Engineer: The target is a PH domain-containing protein from a Thermoleophilaceae bacterium.

Target sequence: MDTRTVLGELGDLVEESEEVLDMAAGINAGHDGVIVVTDRRLVFIAPRRKLSLRHDKVTSVEVKGRRLGTRIVVSLPEGRTTFSGIRQRHANDLAELVRERTPAAG

Starting minibinder: MSRRKKRRIKRQVFRRFKRLFRRYRRREERRGGSGKKSYDFFDELRDEVKRINKAAREILEREA

Predicted complex (target, then binder):
């Protein structure tokens, strides 16, 4: 994992006045990276993969698995995205932050 | 709390994050510390981020 890429992207978020709330190491689509939750979105940062999921588009967030193999499953209208390999404590914290910022289920 | 005070506190928080990420960037640039223990690096960084956010929350709650 390239720490310079992550630090650069974090710097860009702050320069755009986005509030960084929490982060955790994890895996998405086979790429080792960092999941960052801001006041606006969940961002996944890896050297060859970046993903941005706005909180207001998220329909549900589930935390599955145990220990170091914990997964976060994020549902959107167009499908699901899974982040894996996360420490359970970190996954629970991230999921709570996202849920607090998603629209209420109608 | 006034909107002006909240804005001031948020600006201070952003400044602290800028300094934090700049400090880590400089640390990564110095020789052999090229992130071979990436997991420890992110755990340490996460702790610092959480610490800043906690301090900010406490100030905002106290001033509320």
């Amino acid at each position: 994992m390239d720490t310079r890429t992550v630090l650069g992207e974090l710097g860009d978020l702050v320069e755009e006045s986005e509030e960084v709330l929490d982060m955790a190491a994890g895996i998405n689509a086979g790429h080792d990276g960092v999941i960052v939750v801001t006041d606006r979105r969940l961002v996944f940062i890896a050297p060859r993969r970046k993903l941005s999921l706005r909180h207001d588009k998220v329909t549900s967030v589930e935390v599955k698995g145990r220990r170091l193999g914990t997964r976060i499953v994020v549902s959107l209208p167009e499908g699901r995205t899974t982040f894996s390999g996360i420490r359970q404590r970190h996954a629970n914290d991230l999921a709570e932050l996202v849920r607090e910022r998603t629209p209420a289920a109608g | 709390m006034s909107r002006r005070k909240k804005r001031r506190i948020k600006r201070q928080v952003f400044r602290r994050f800028k300094r934090l990420f700049r400090r880590y960037r400089r640390r990564e640039e110095r020789r052999g510390g090229s992130g071979k223990k990436s997991y420890d690096f992110f755990d340490e960084l996460r702790d610092e981020v959480k610490r800043i956010n906690k301090a900010a929350r406490e100030i905002l709650e106290r001033e509320a």

Analyst: All structures and binding effects here are computed rather than measured, and may be mistaken.

Engineer: In the binder's second helix, Leu45 and Val49 rest against target Met23. Is binding predicted to improve with L45Y/V49E?

Analyst: No, it comes out far worse, with no reliable bound arrangement. Extra bulk and a charge probably suit this nonpolar patch poorly, though either swap could be responsible. The starting design remains the parent.

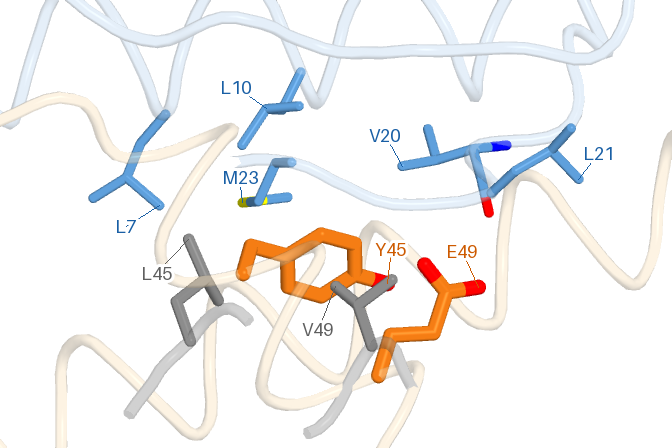
L45Y/V49E overlaid on the parent's pose near target Met23, with old side chains gray, new ones orange and target residues blue. Only one of the repeated predictions is pictured each time, with dashes for its possible hydrogen bonds; the text counts only contacts that most of the models share.

Engineer: Binder Tyr39 touches target Ala25 and hydrogen-bonds to Arg87. Does Y39E strengthen or weaken the complex?

Analyst: Neither, by prediction, so the parent stays. The glutamate forms a salt bridge with Arg87, which may offset the lost ring contacts.

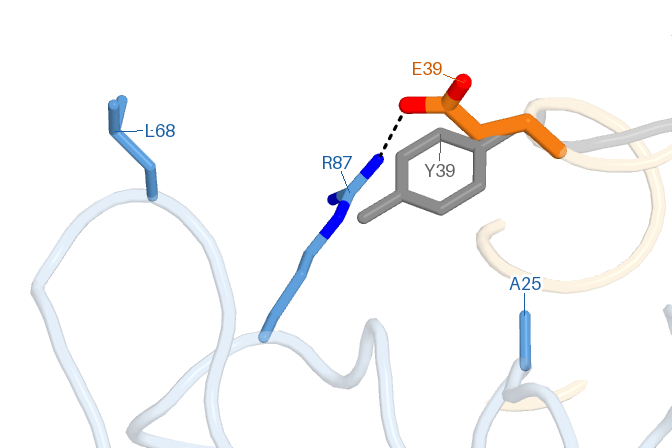
Y39E beside target Ala25, Leu68 and Arg87.

Engineer: Near Tyr39, binder Phe41 contacts target Thr3 and Leu7, while Phe42 contacts Val6 and Val34. Could Y39M/F41W/F42H give a tighter hold?

Analyst: No, the expected hold is far looser, and the binder has no dependable placement. Reshaping these aromatics together may spoil their fit.

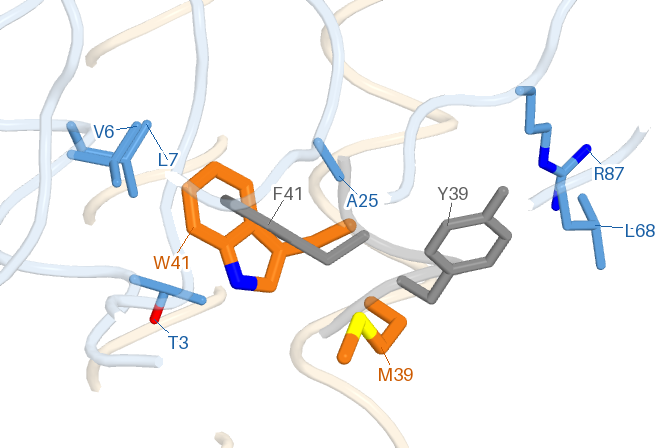
Y39M/F41W overlaid on the parent's pose near target Thr3, Leu7 and Arg87.

Engineer: Phe21, in the binder's first helix, lies against target Leu10 and Val14. Does F21Y/F42H, which also alters the Val6 and Val34 contact, bind better?

Analyst: No, modelled binding is far worse, without a convincing pose. Both swaps bring polar atoms to greasy surfaces, where burying them is probably costly.

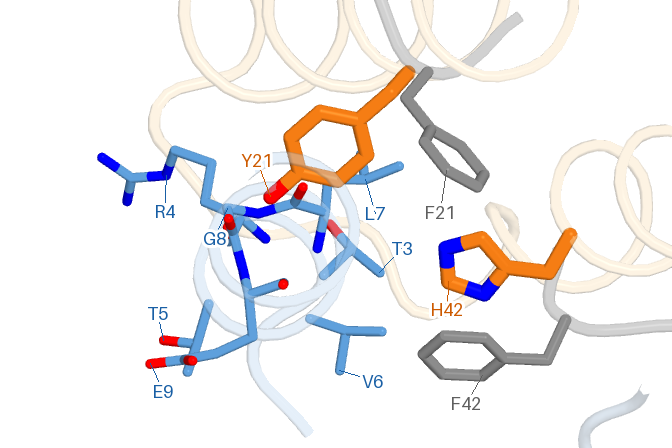
F21Y/F42H overlaid on the parent's pose near target Val6 and Leu7.

Engineer: Binder Phe17 touches target Val14, and binder Asn53 hydrogen-bonds to the backbone of Val20 and Leu21. Does F17K/N53Y strengthen or weaken the complex?

Analyst: It greatly weakens the predicted complex, leaving its geometry uncertain. Losing either the ring's packing or the amide's backbone bonds could explain that.

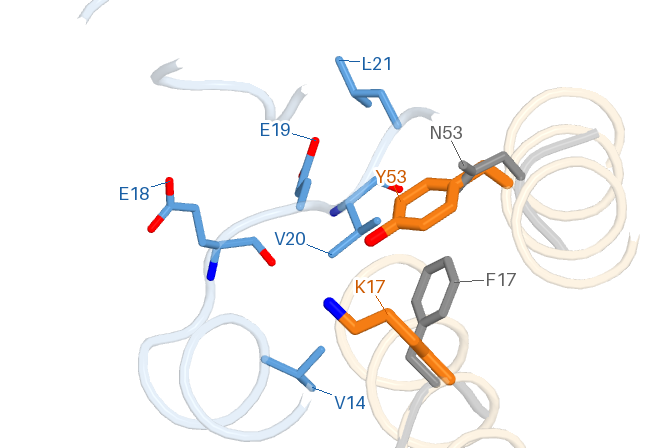
F17K/N53Y overlaid on the parent's pose near target Val14, Val20 and Leu21.

Engineer: Binder Lys18 touches target Val14 and pairs with Glu15, while binder Glu28 hydrogen-bonds to Thr3. Could K18T/E28D tighten the hold?

Analyst: No, the computed hold is looser. Asp28 keeps the Thr3 bond, but Thr18 only grazes Val14, and binder Tyr39 loses target Arg87. The missing Glu15 salt bridge may contribute.

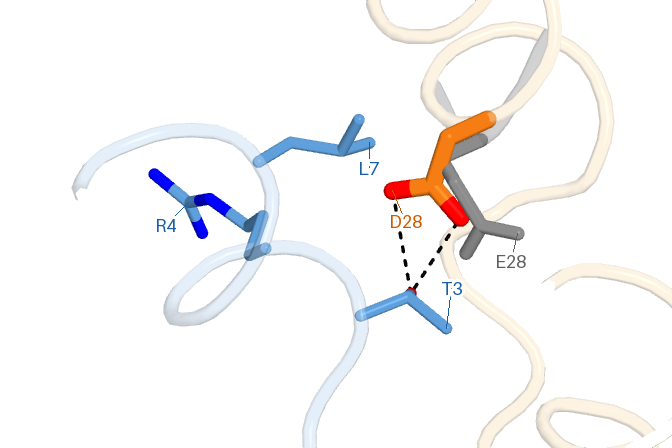
E28D beside target Thr3, Arg4 and Leu7.

Engineer: Binder Arg46 forms salt bridges with target Asp22 and Asp93, and hydrogen-bonds to His90 and the Met23 backbone. Is binding better with R46L?

Analyst: No, it is predicted to be far worse, and no trustworthy pose emerges. Leucine offers neither charge nor side-chain hydrogen bonds, probably leaving the aspartates unpartnered.

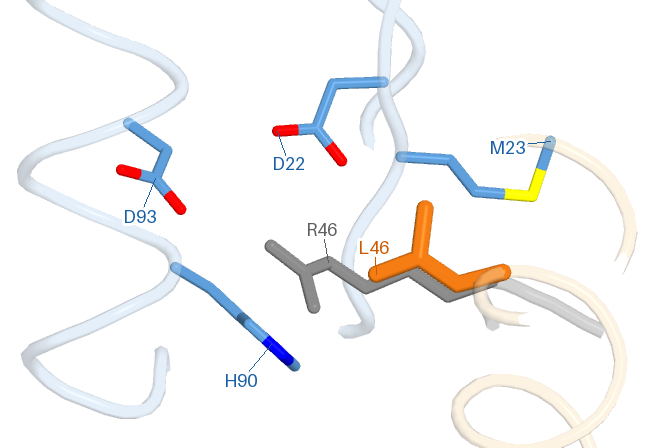
R46L among target Asp22, Met23, His90 and Asp93.

Engineer: Back at binder Glu28, which bonds to target Thr3, does E28H strengthen or weaken the complex?

Analyst: It weakens it sharply in the prediction, with no settled placement. A rigid ring may fit badly beside this target helix, but the contacts don't establish why.

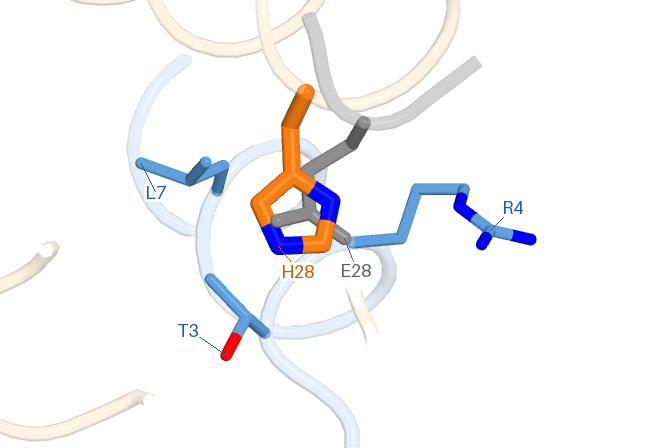
E28H beside target Thr3, Arg4 and Leu7.

Engineer: Could R46H, keeping a polar group where the binder's arginine meets target Asp22 and Asp93, give a tighter hold?

Analyst: No, the modelled hold is far looser and the pose unreliable. Histidine is shorter and mostly neutral, so, as with leucine, reach and charge seem to be missing.

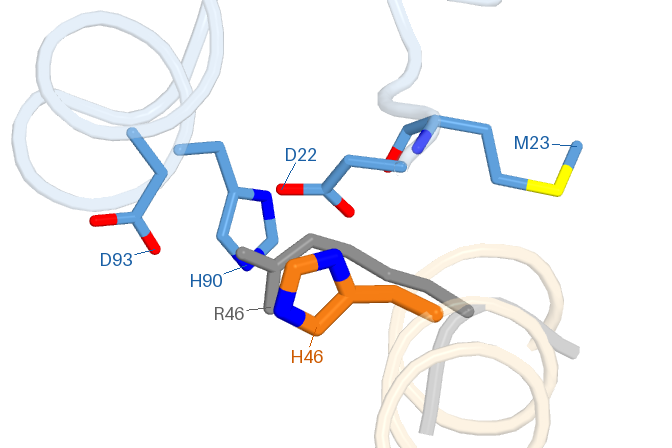
R46H among target Asp22, Met23, His90 and Asp93.

Engineer: Binder Arg25 just brushes target Leu7, while Phe42 covers Val6 and Val34. Does R25Y/F42G bind better?

Analyst: No, expected binding is far worse, with no clear docking position. Glycine removes the side chain and tends to destabilize helices, making it my suspect, though it isn't tested alone.

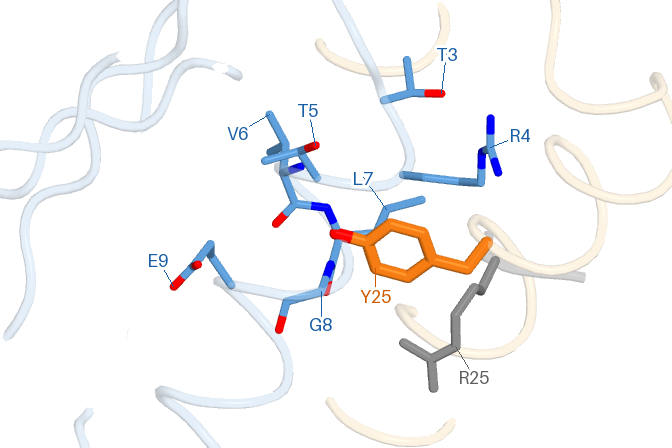
R25Y overlaid on the parent's pose near target Arg4 and Leu7.

Engineer: Binder Phe14 lies across target Val14, Ser17, Glu18 and Glu19, and Asn53 bonds to the adjoining backbone. Does F14K/N53Y strengthen or weaken the complex?

Analyst: It weakens the computed complex, and the binder shifts. Lys14 bonds to the Val14 backbone, and Tyr53 leans on target Glu19 and Val20. Losing Asn53's bonds and the salt bridges from binder Lys10 and Lys18 may outweigh those gains.

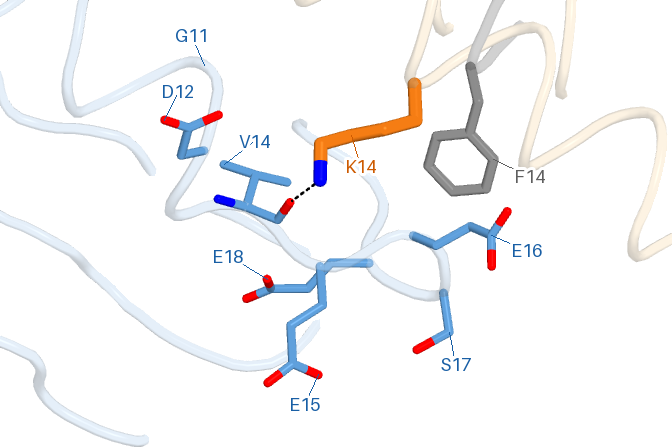
F14K beside target Val14, Glu16 and Ser17.

Engineer: Binder Tyr24 and Phe41 both touch target Leu7, and Leu45 meets Met23. Could Y24M/F41M/L45Y tighten the hold?

Analyst: No, a far looser hold is predicted, without a credible pose. Both variants containing L45Y fare badly, suggesting crowding near Met23, but neither isolates it.

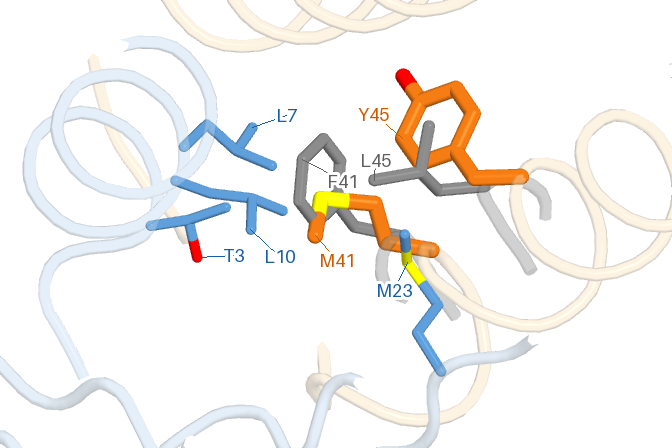
F41M/L45Y near target Thr3, Leu7, Leu10 and Met23.

Engineer: Binder Phe17 sits against target Val14. Does the binder bind better with F17Y?

Analyst: Yes, predicted binding is better, and this becomes the parent. Tyr17 contacts target Glu19 and Val20 and hydrogen-bonds to the Val20 backbone, so the hydroxyl probably adds an anchor while the ring still packs. Binder Arg11 gains a salt bridge to target Glu16, while Lys10 and Lys18 lose theirs.

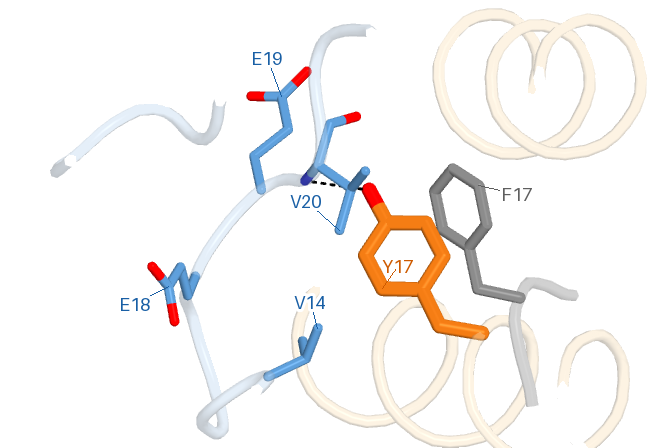
F17Y beside target Val14, Glu19 and Val20.

Engineer: Binder Phe14 now rests on target Val14, Glu15 and Glu16. Does F14Q strengthen or weaken the complex?

Analyst: It greatly weakens the modelled complex, so it is dropped. Gln14 touches Val14 and Ser17 and bonds to the target's Glu18 backbone. Binder Arg11 loses its salt bridge, which may matter, but the contacts don't fully explain so large a drop.

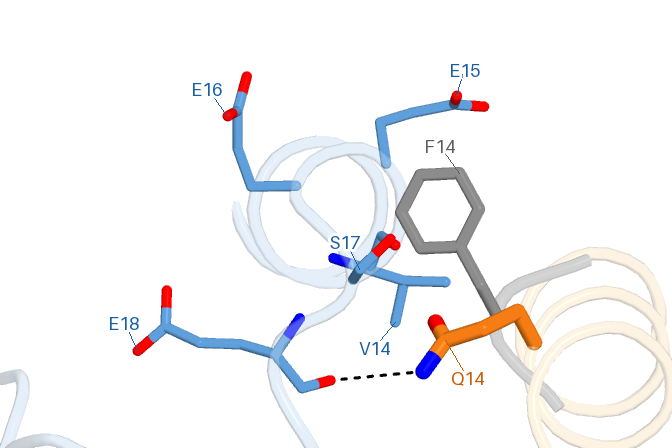
F14Q beside target Val14, Ser17 and Glu18.

Engineer: With binder Phe14 on that loop, Tyr39 contacts target Ala25, Gly85 and Arg87, and Leu45 contacts Met23. Could F14T/Y39E/L45V give a tighter hold?

Analyst: Yes, the expected hold is tighter, and all three join F17Y in the parent. Thr14 bonds to the target's Ser17 backbone, Glu39 touches Ala25 and Arg87, and Val45 keeps Met23, although binder Arg46 loses its hydrogen bonds to Met23 and His90. Smaller side chains may seat better, but no single swap earns the credit.

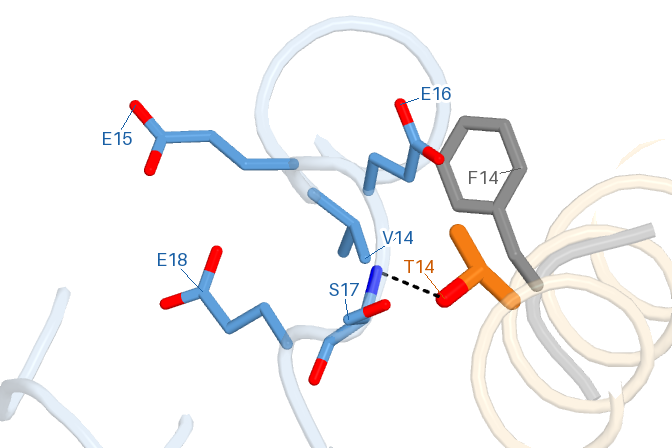
F14T beside target Val14, Glu16 and Ser17.

Engineer: In this parent, binder Asp40 pairs with target Arg87, and Asn53 bonds to the Val20 backbone. Is binding better with D40Y/N53E?

Analyst: No, computed binding is far worse, with no well-defined pose, so the parent stays. One swap removes a salt bridge and the other puts negative charge near an acidic loop, and either might hurt.

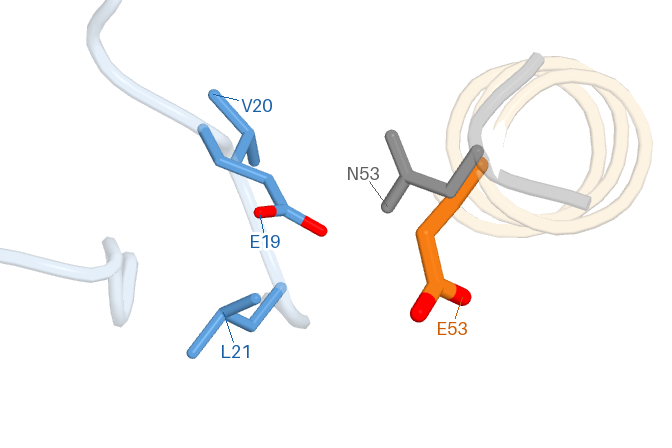
N53E beside target Glu19, Val20 and Leu21.

Engineer: Binder Glu28 bonds to target Thr3 and touches Arg4, while binder Lys50 pairs with Asp22. Does E28V/K50H strengthen or weaken the complex?

Analyst: It strengthens the predicted complex, and both swaps are kept. Val28 rests against Arg4, His50 hydrogen-bonds to Asp22 and the target's Leu21 backbone, and binder Tyr24 regains Leu7. Compact packing or the new backbone bond could be responsible.

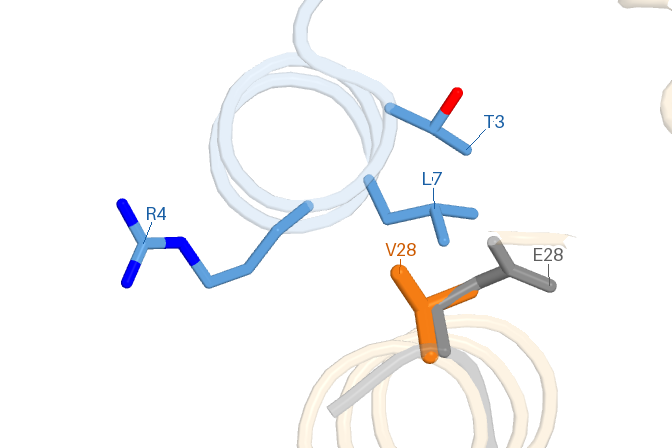
E28V beside target Thr3, Arg4 and Leu7.

Engineer: Which design is best overall?

Analyst: The one carrying F14T/F17Y/E28V/Y39E/L45V/K50H. It is predicted to bind far better than the start, with a confidently modelled interface.

Final sequence: MSRRKKRRIKRQVTRRYKRLFRRYRRRVERRGGSGKKSEDFFDEVRDEVHRINKAAREILEREA

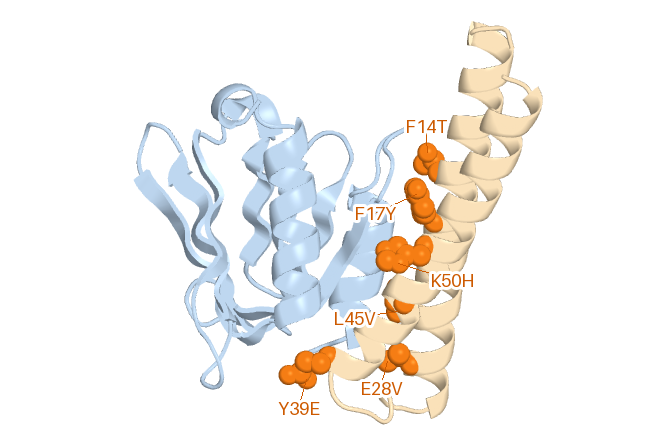
The final complex, with the target pale blue, the binder pale orange and side chains that differ from the start as orange spheres.

Engineer: What does this target want from a binder?

Analyst: The predictions favor a nonpolar core, with binder Phe21, Phe41, Phe42, Val45 and Val49 covering target Val6, Leu7, Leu10, Val20, Met23 and Val34. Beside it, they favor matched charges: binder Arg46 reaching target Asp22 and Asp93, and binder Asp40 and Asp43 facing Arg87.

They also favor hydrogen bonds to the target's backbone from Ser17 to Leu21, supplied by binder Thr14, Tyr17, His50 and Asn53. Of these, only Tyr17 shows a gain in isolation.

Single swaps argue against leucine or histidine at binder position 46, glutamine at 14, and histidine at 28, where compact valine is accommodated. Combined swaps suggest, less firmly, avoiding added bulk, polarity or gaps in the core, and keeping asparagine at 53.